Researcher: The target is a pilus assembly protein from an Alphaproteobacteria bacterium: MIRKLVPLNRFGKDASGLSAMEFALILPAMVMTFFGIGELSTWLQASSRMTTVASSIADLVAQDTAIDDTEMNNIMGCARAILEPFNPANGWVRVSSIVADASGDTTVAWSDALNTSPRAEGSAISVPAGTVTPGMSVIFTEVSYTYTSTYGMFLTSGATTTDEFYAKPRRSVSVDRL

The starting design is a two-helix minibinder: IRRFRERRRRKRRNRKKIRKIVIKILRILIRLLRRFLRRMERRGGPDSAAYRFARAFLRALQAMKQQQEQDDILEQLD

How does it sit?

Modeller: Both helices lie along a helical stretch of the target, covering its hydrophobic face from F23 to L44. The binder's N-terminal end reaches the target strand around D163 and F165. All structures and binding changes here are computational predictions, not observations.

Researcher: What does the binder mutation pair F4Q/R8H do?

Modeller: It is predicted to boost binding. Q4 keeps phenylalanine's contacts with target F165 and Y166, adding a hydrogen bond to Y166's backbone. H8 still touches target F165, but also meets T51 and hydrogen-bonds to D163 and the E164 backbone. Both polar groups seem suited to an exposed strand edge. This becomes the baseline.

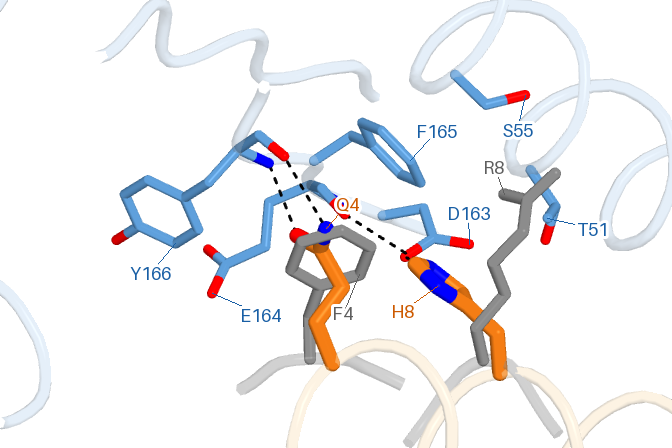
R8H and F4Q near target D163, E164, F165 and Y166, with old side chains gray, new ones orange and target residues blue. The close-ups each come from a single predicted structure, whose polar contacts are dashed; only those that persist from model to model count as bonds in the text.

Researcher: And I1F/M64W?

Modeller: The predicted effect is strongly negative. F1 extends from target Y166 to A167 and K168, while W64 adds G38 and S41 to methionine's F34 and I37. However, binder F57 loses target L27, and binder A60 loses target F34. The bulky tryptophan may displace the second helix.

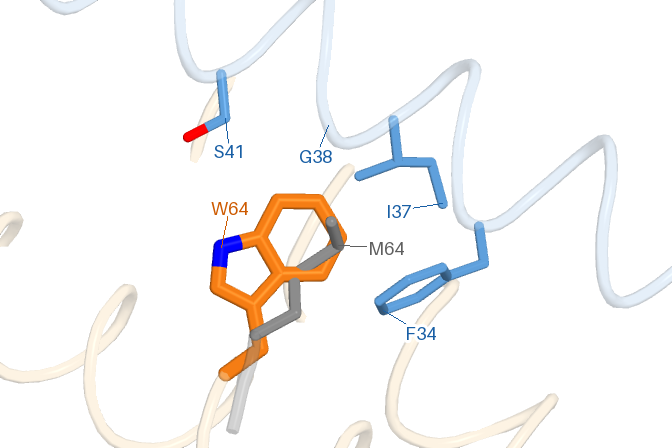
M64W beside target F34, I37, G38 and S41.

Researcher: What about V22L/L29F?

Modeller: Together they are predicted to boost binding. Leucine reaches target L40 as well as valine's partner I37, and F29 keeps leucine's contacts with target M30 and T33. Larger hydrophobic side chains may cover this face better, though neither can be credited alone. Both join the baseline.

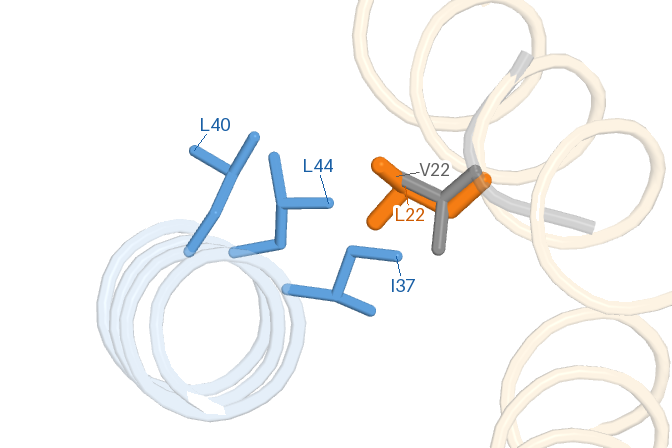
V22L with target I37, L40 and L44.

Researcher: How does R15Q/L26N fare?

Modeller: It is predicted to diminish binding sharply, so the baseline stays. Arginine lay along target L44, S47 and S48; the shorter glutamine keeps L44 and the S47 hydrogen bond but misses S48. Polar N26 gives up leucine's contact with target I37. Either loss could matter.

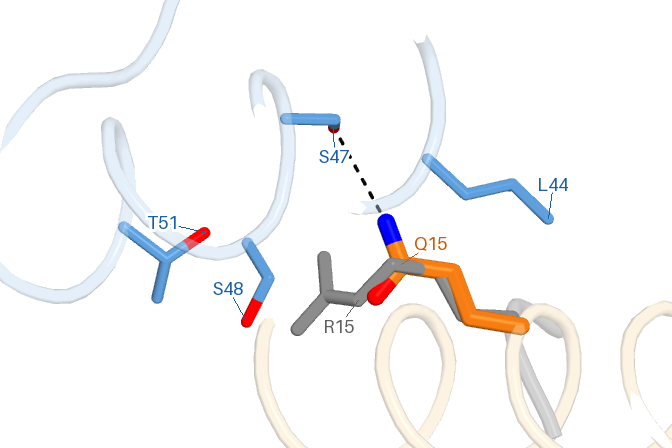
R15Q near target L44, S47, S48 and T51.

Researcher: What happens with R7K/R19V?

Modeller: Here the predicted effect is negative. K7 stays positively charged but loses arginine's salt bridge to target E164. V19 only grazes target L44, which arginine's longer chain rested against. This trial cannot separate those losses.

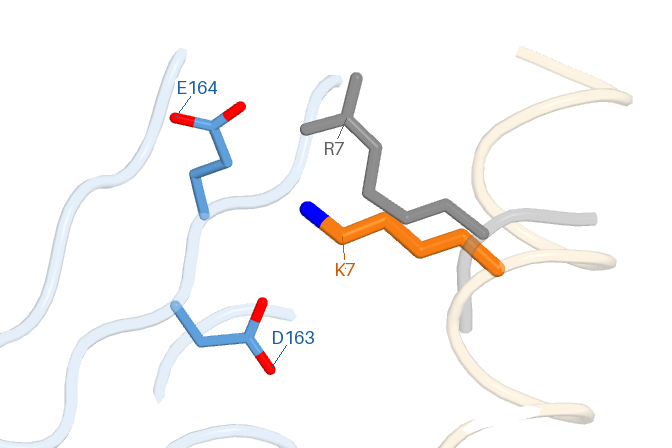
R7K near target D163 and E164.

Researcher: And M64L/Q68N?

Modeller: Predicted binding is essentially unchanged, and the baseline stands. Leucine covers target F34, I37 and G38 as methionine did, and asparagine preserves glutamine's hydrogen bond to target S41. Similar chemistry appears to suffice.

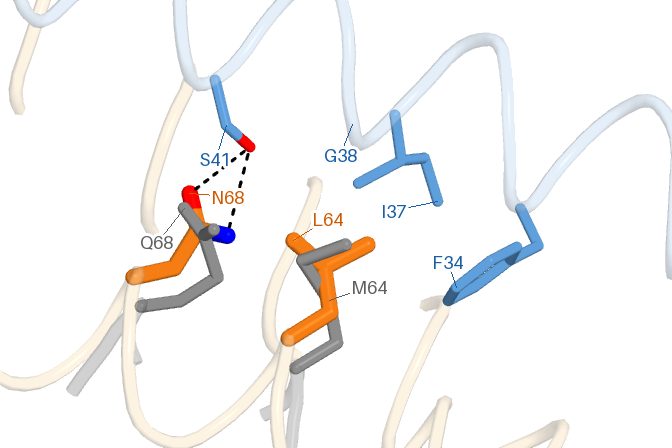
M64L and Q68N beside target F34, I37, G38 and S41.

Researcher: What does F57Q/M64G do?

Modeller: The predicted effect is negative and large. F57 spanned target L27, M30, V31 and F34, whereas glutamine finds no lasting contact. Glycine strips away methionine's side chain and scarcely reaches target F34. The second helix probably loses much of its hydrophobic anchoring.

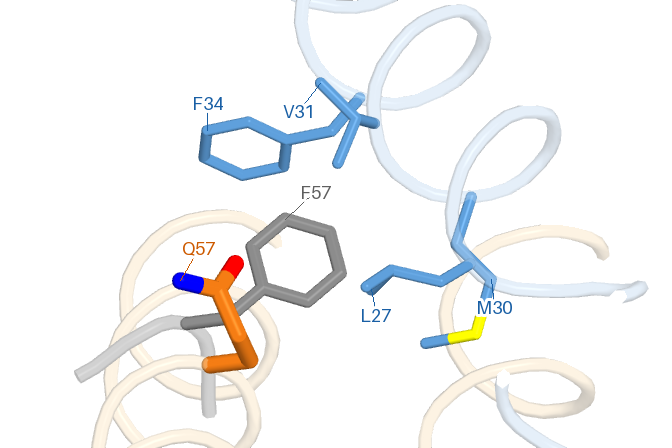
F57Q with target L27, M30, V31 and F34.

Researcher: How about L61R/D71G?

Modeller: That pair is predicted to diminish binding greatly. Before, L61 rested on target F34 and D71 hydrogen-bonded to target Q45. The variant has no reliable predicted placement, so its contacts are unknown. A charge against the hydrophobic face, or a helix loosened by glycine, could be responsible.

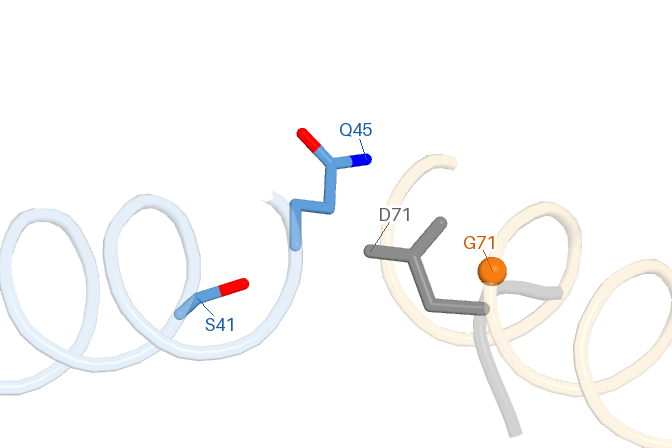
D71G near target S41 and Q45, with the variant overlaid on the earlier design's pose.

Researcher: And R7Y/M64Q?

Modeller: The predicted effect is neutral, so neither is kept. Y7 loses the salt bridge to target E164 and only brushes D163. Q64 retains target F34 but not I37 or G38. The contacts don't explain this tolerance, but it suggests the salt bridge is dispensable and R19V may have been the earlier liability.

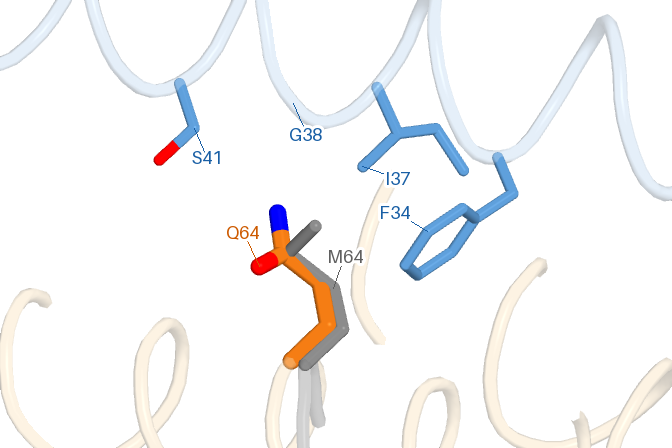
M64Q beside target F34, I37, G38 and S41.

Researcher: What comes of K17A/G45L?

Modeller: Binding is predicted to stay about level. Neither position holds a contact with the target before or after, whether 17 in the first helix or 45 in the connecting loop. The baseline is unchanged.

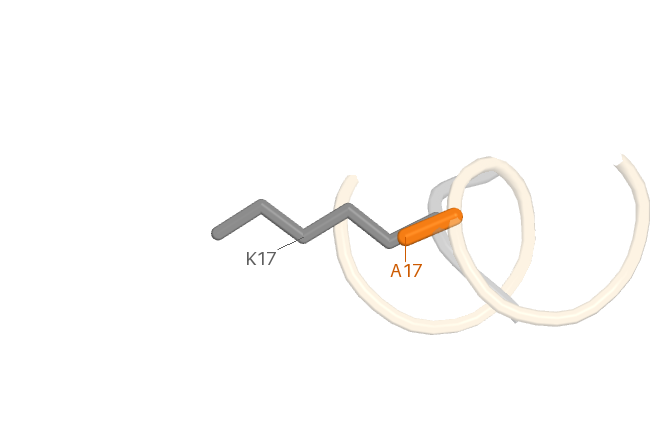
K17A, with no target residue close enough to draw.

Researcher: What about R19W/M64F?

Modeller: These mutations are predicted to diminish binding. W19 merely skims target S41 and L44, losing arginine's packing on L44. F64 keeps target F34 and G38 but loses I37. As with W64, binder A60 leaves target F34, hinting that aromatic rings fit poorly at 64.

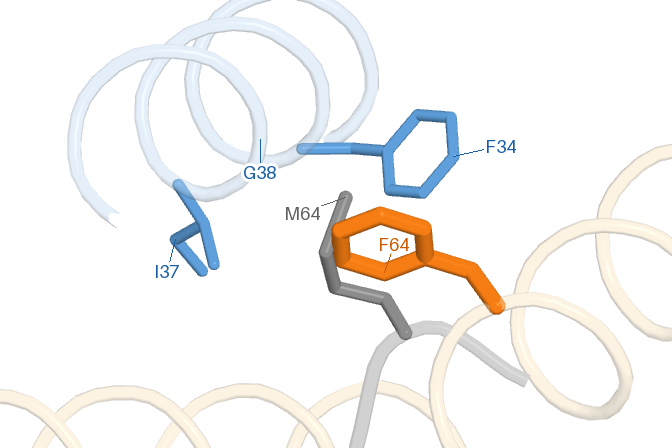
M64F with target F34, I37 and G38.

Researcher: And H8Y/F57S?

Modeller: The predicted effect is heavily negative. Y8 keeps target T51, F165 and the E164 backbone bond, but loses histidine's hydrogen bond to D163. Small, polar S57 touches only target M30, abandoning L27, V31 and F34. Losing the F57 ring again is the likelier cause, though it is not isolated.

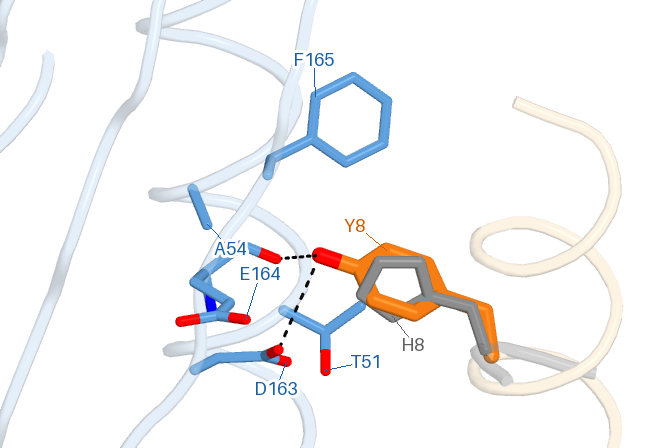
H8Y near target T51, D163, E164 and F165.

Researcher: How does Q4A/L32I do?

Modeller: Its predicted effect is positive. A4 gives up glutamine's contact with target F165 and its backbone hydrogen bond, but nestles against P128, T131 and Y166. Binder I1 gains a backbone hydrogen bond to target G130, so the small alanine may let the tip settle closer. I32 also reaches target M30, where leucine had no stable contact. This is the new baseline.

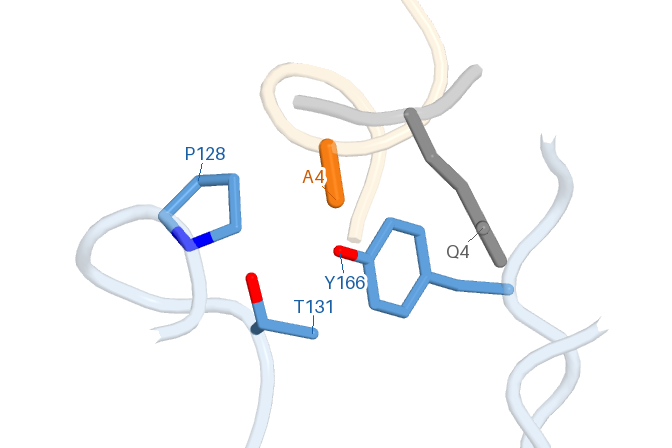
Q4A with target P128, T131 and Y166, the old binder overlaid on the new pose.

Researcher: What does H8N/I18M do?

Modeller: It is predicted to diminish binding. N8 loses histidine's hydrogen bonds and hardly meets target D163, E164 or F165. M18 keeps target L44 but loses isoleucine's contact with L40. The binder's tip also lets go of target P128, G130 and T131, suggesting H8 helps position it.

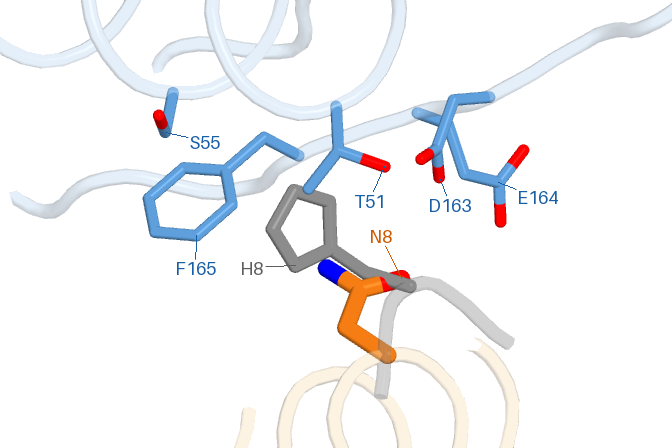
H8N near target T51, D163, E164 and F165.

Researcher: And R5D/R15D?

Modeller: The predicted effect is negative. D5 preserves arginine's contact with target F165 and its bond to the Y166 backbone. D15 still meets target L44 and S47, but loses S48 and the hydrogen bond to T51. Shorter reach, or added negative charge near the target's acidic strand, may explain it.

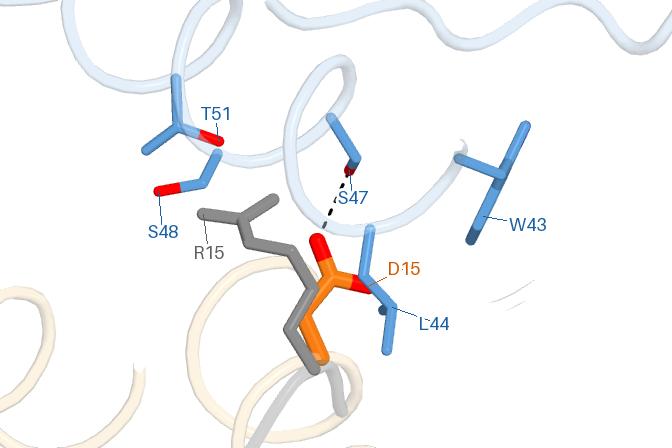
R15D beside target L44, S47, S48 and T51.

Researcher: What about L61M/E75L?

Modeller: The pair is predicted to diminish binding. M61 adds target M30 to leucine's F34 contact, but L75 cannot make glutamate's hydrogen bond to target S48. Binder D78 also loses its bond to target T52, so this end of the helix probably suits polar side chains.

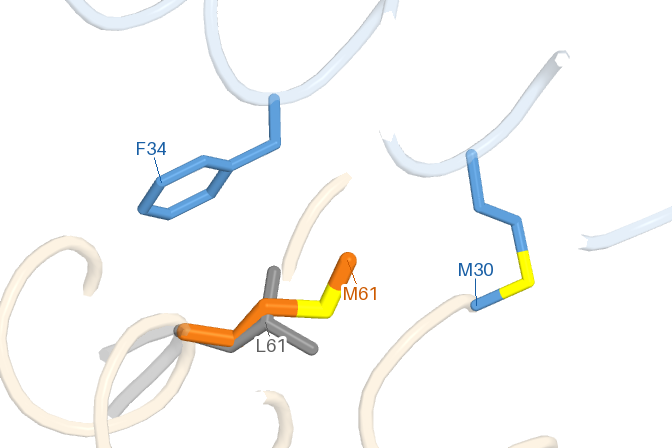
L61M with target M30 and F34.

Researcher: Which design comes out best overall?

Modeller: The baseline carrying F4A/R8H/V22L/L29F/L32I relative to the start. It has a confidently modelled interface and is predicted to bind far better. Its sequence is: IRRARERHRRKRRNRKKIRKILIKILRIFIRILRRFLRRMERRGGPDSAAYRFARAFLRALQAMKQQQEQDDILEQLD

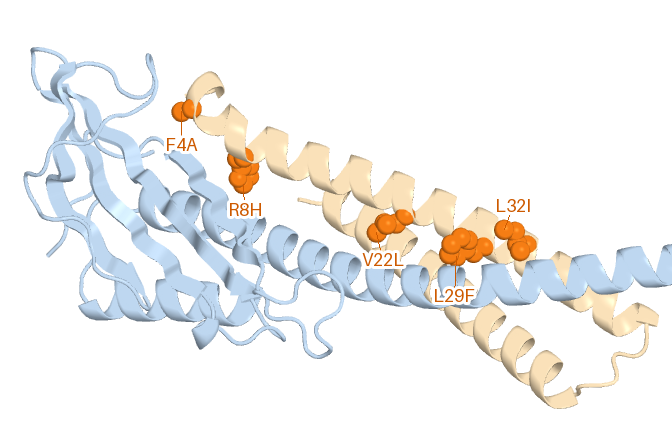
The final complex, with the target pale blue, the binder pale orange and side chains that differ from the start as orange spheres.

Researcher: So what does this target want from a binder?

Modeller: Since mutations came in pairs, individual preferences are inferences. The predictions favor hydrophobic cover for the target's helical face, supplied by binder I18, L22, L26, F29, I32, L61 and especially the aromatic F57. Position 64 seems to suit a medium-sized side chain such as methionine, leucine or glutamine.

Toward the binder's tip, they favor a small residue at 4 against the target loop, and histidine at 8 to hydrogen-bond with the target strand. They also favor long arginines at 15 and 19 along target L44, and polar partners at 68, 71 and 75 for target S41, Q45 and S48. Binder positions 7, 17 and 45 appear tolerant.

They disfavor polar or charged replacements at 26, 57 and 61, aromatics or glycine at 64, shorter side chains at 15, and loss of the hydrogen-bonding groups near the binder's C-terminus.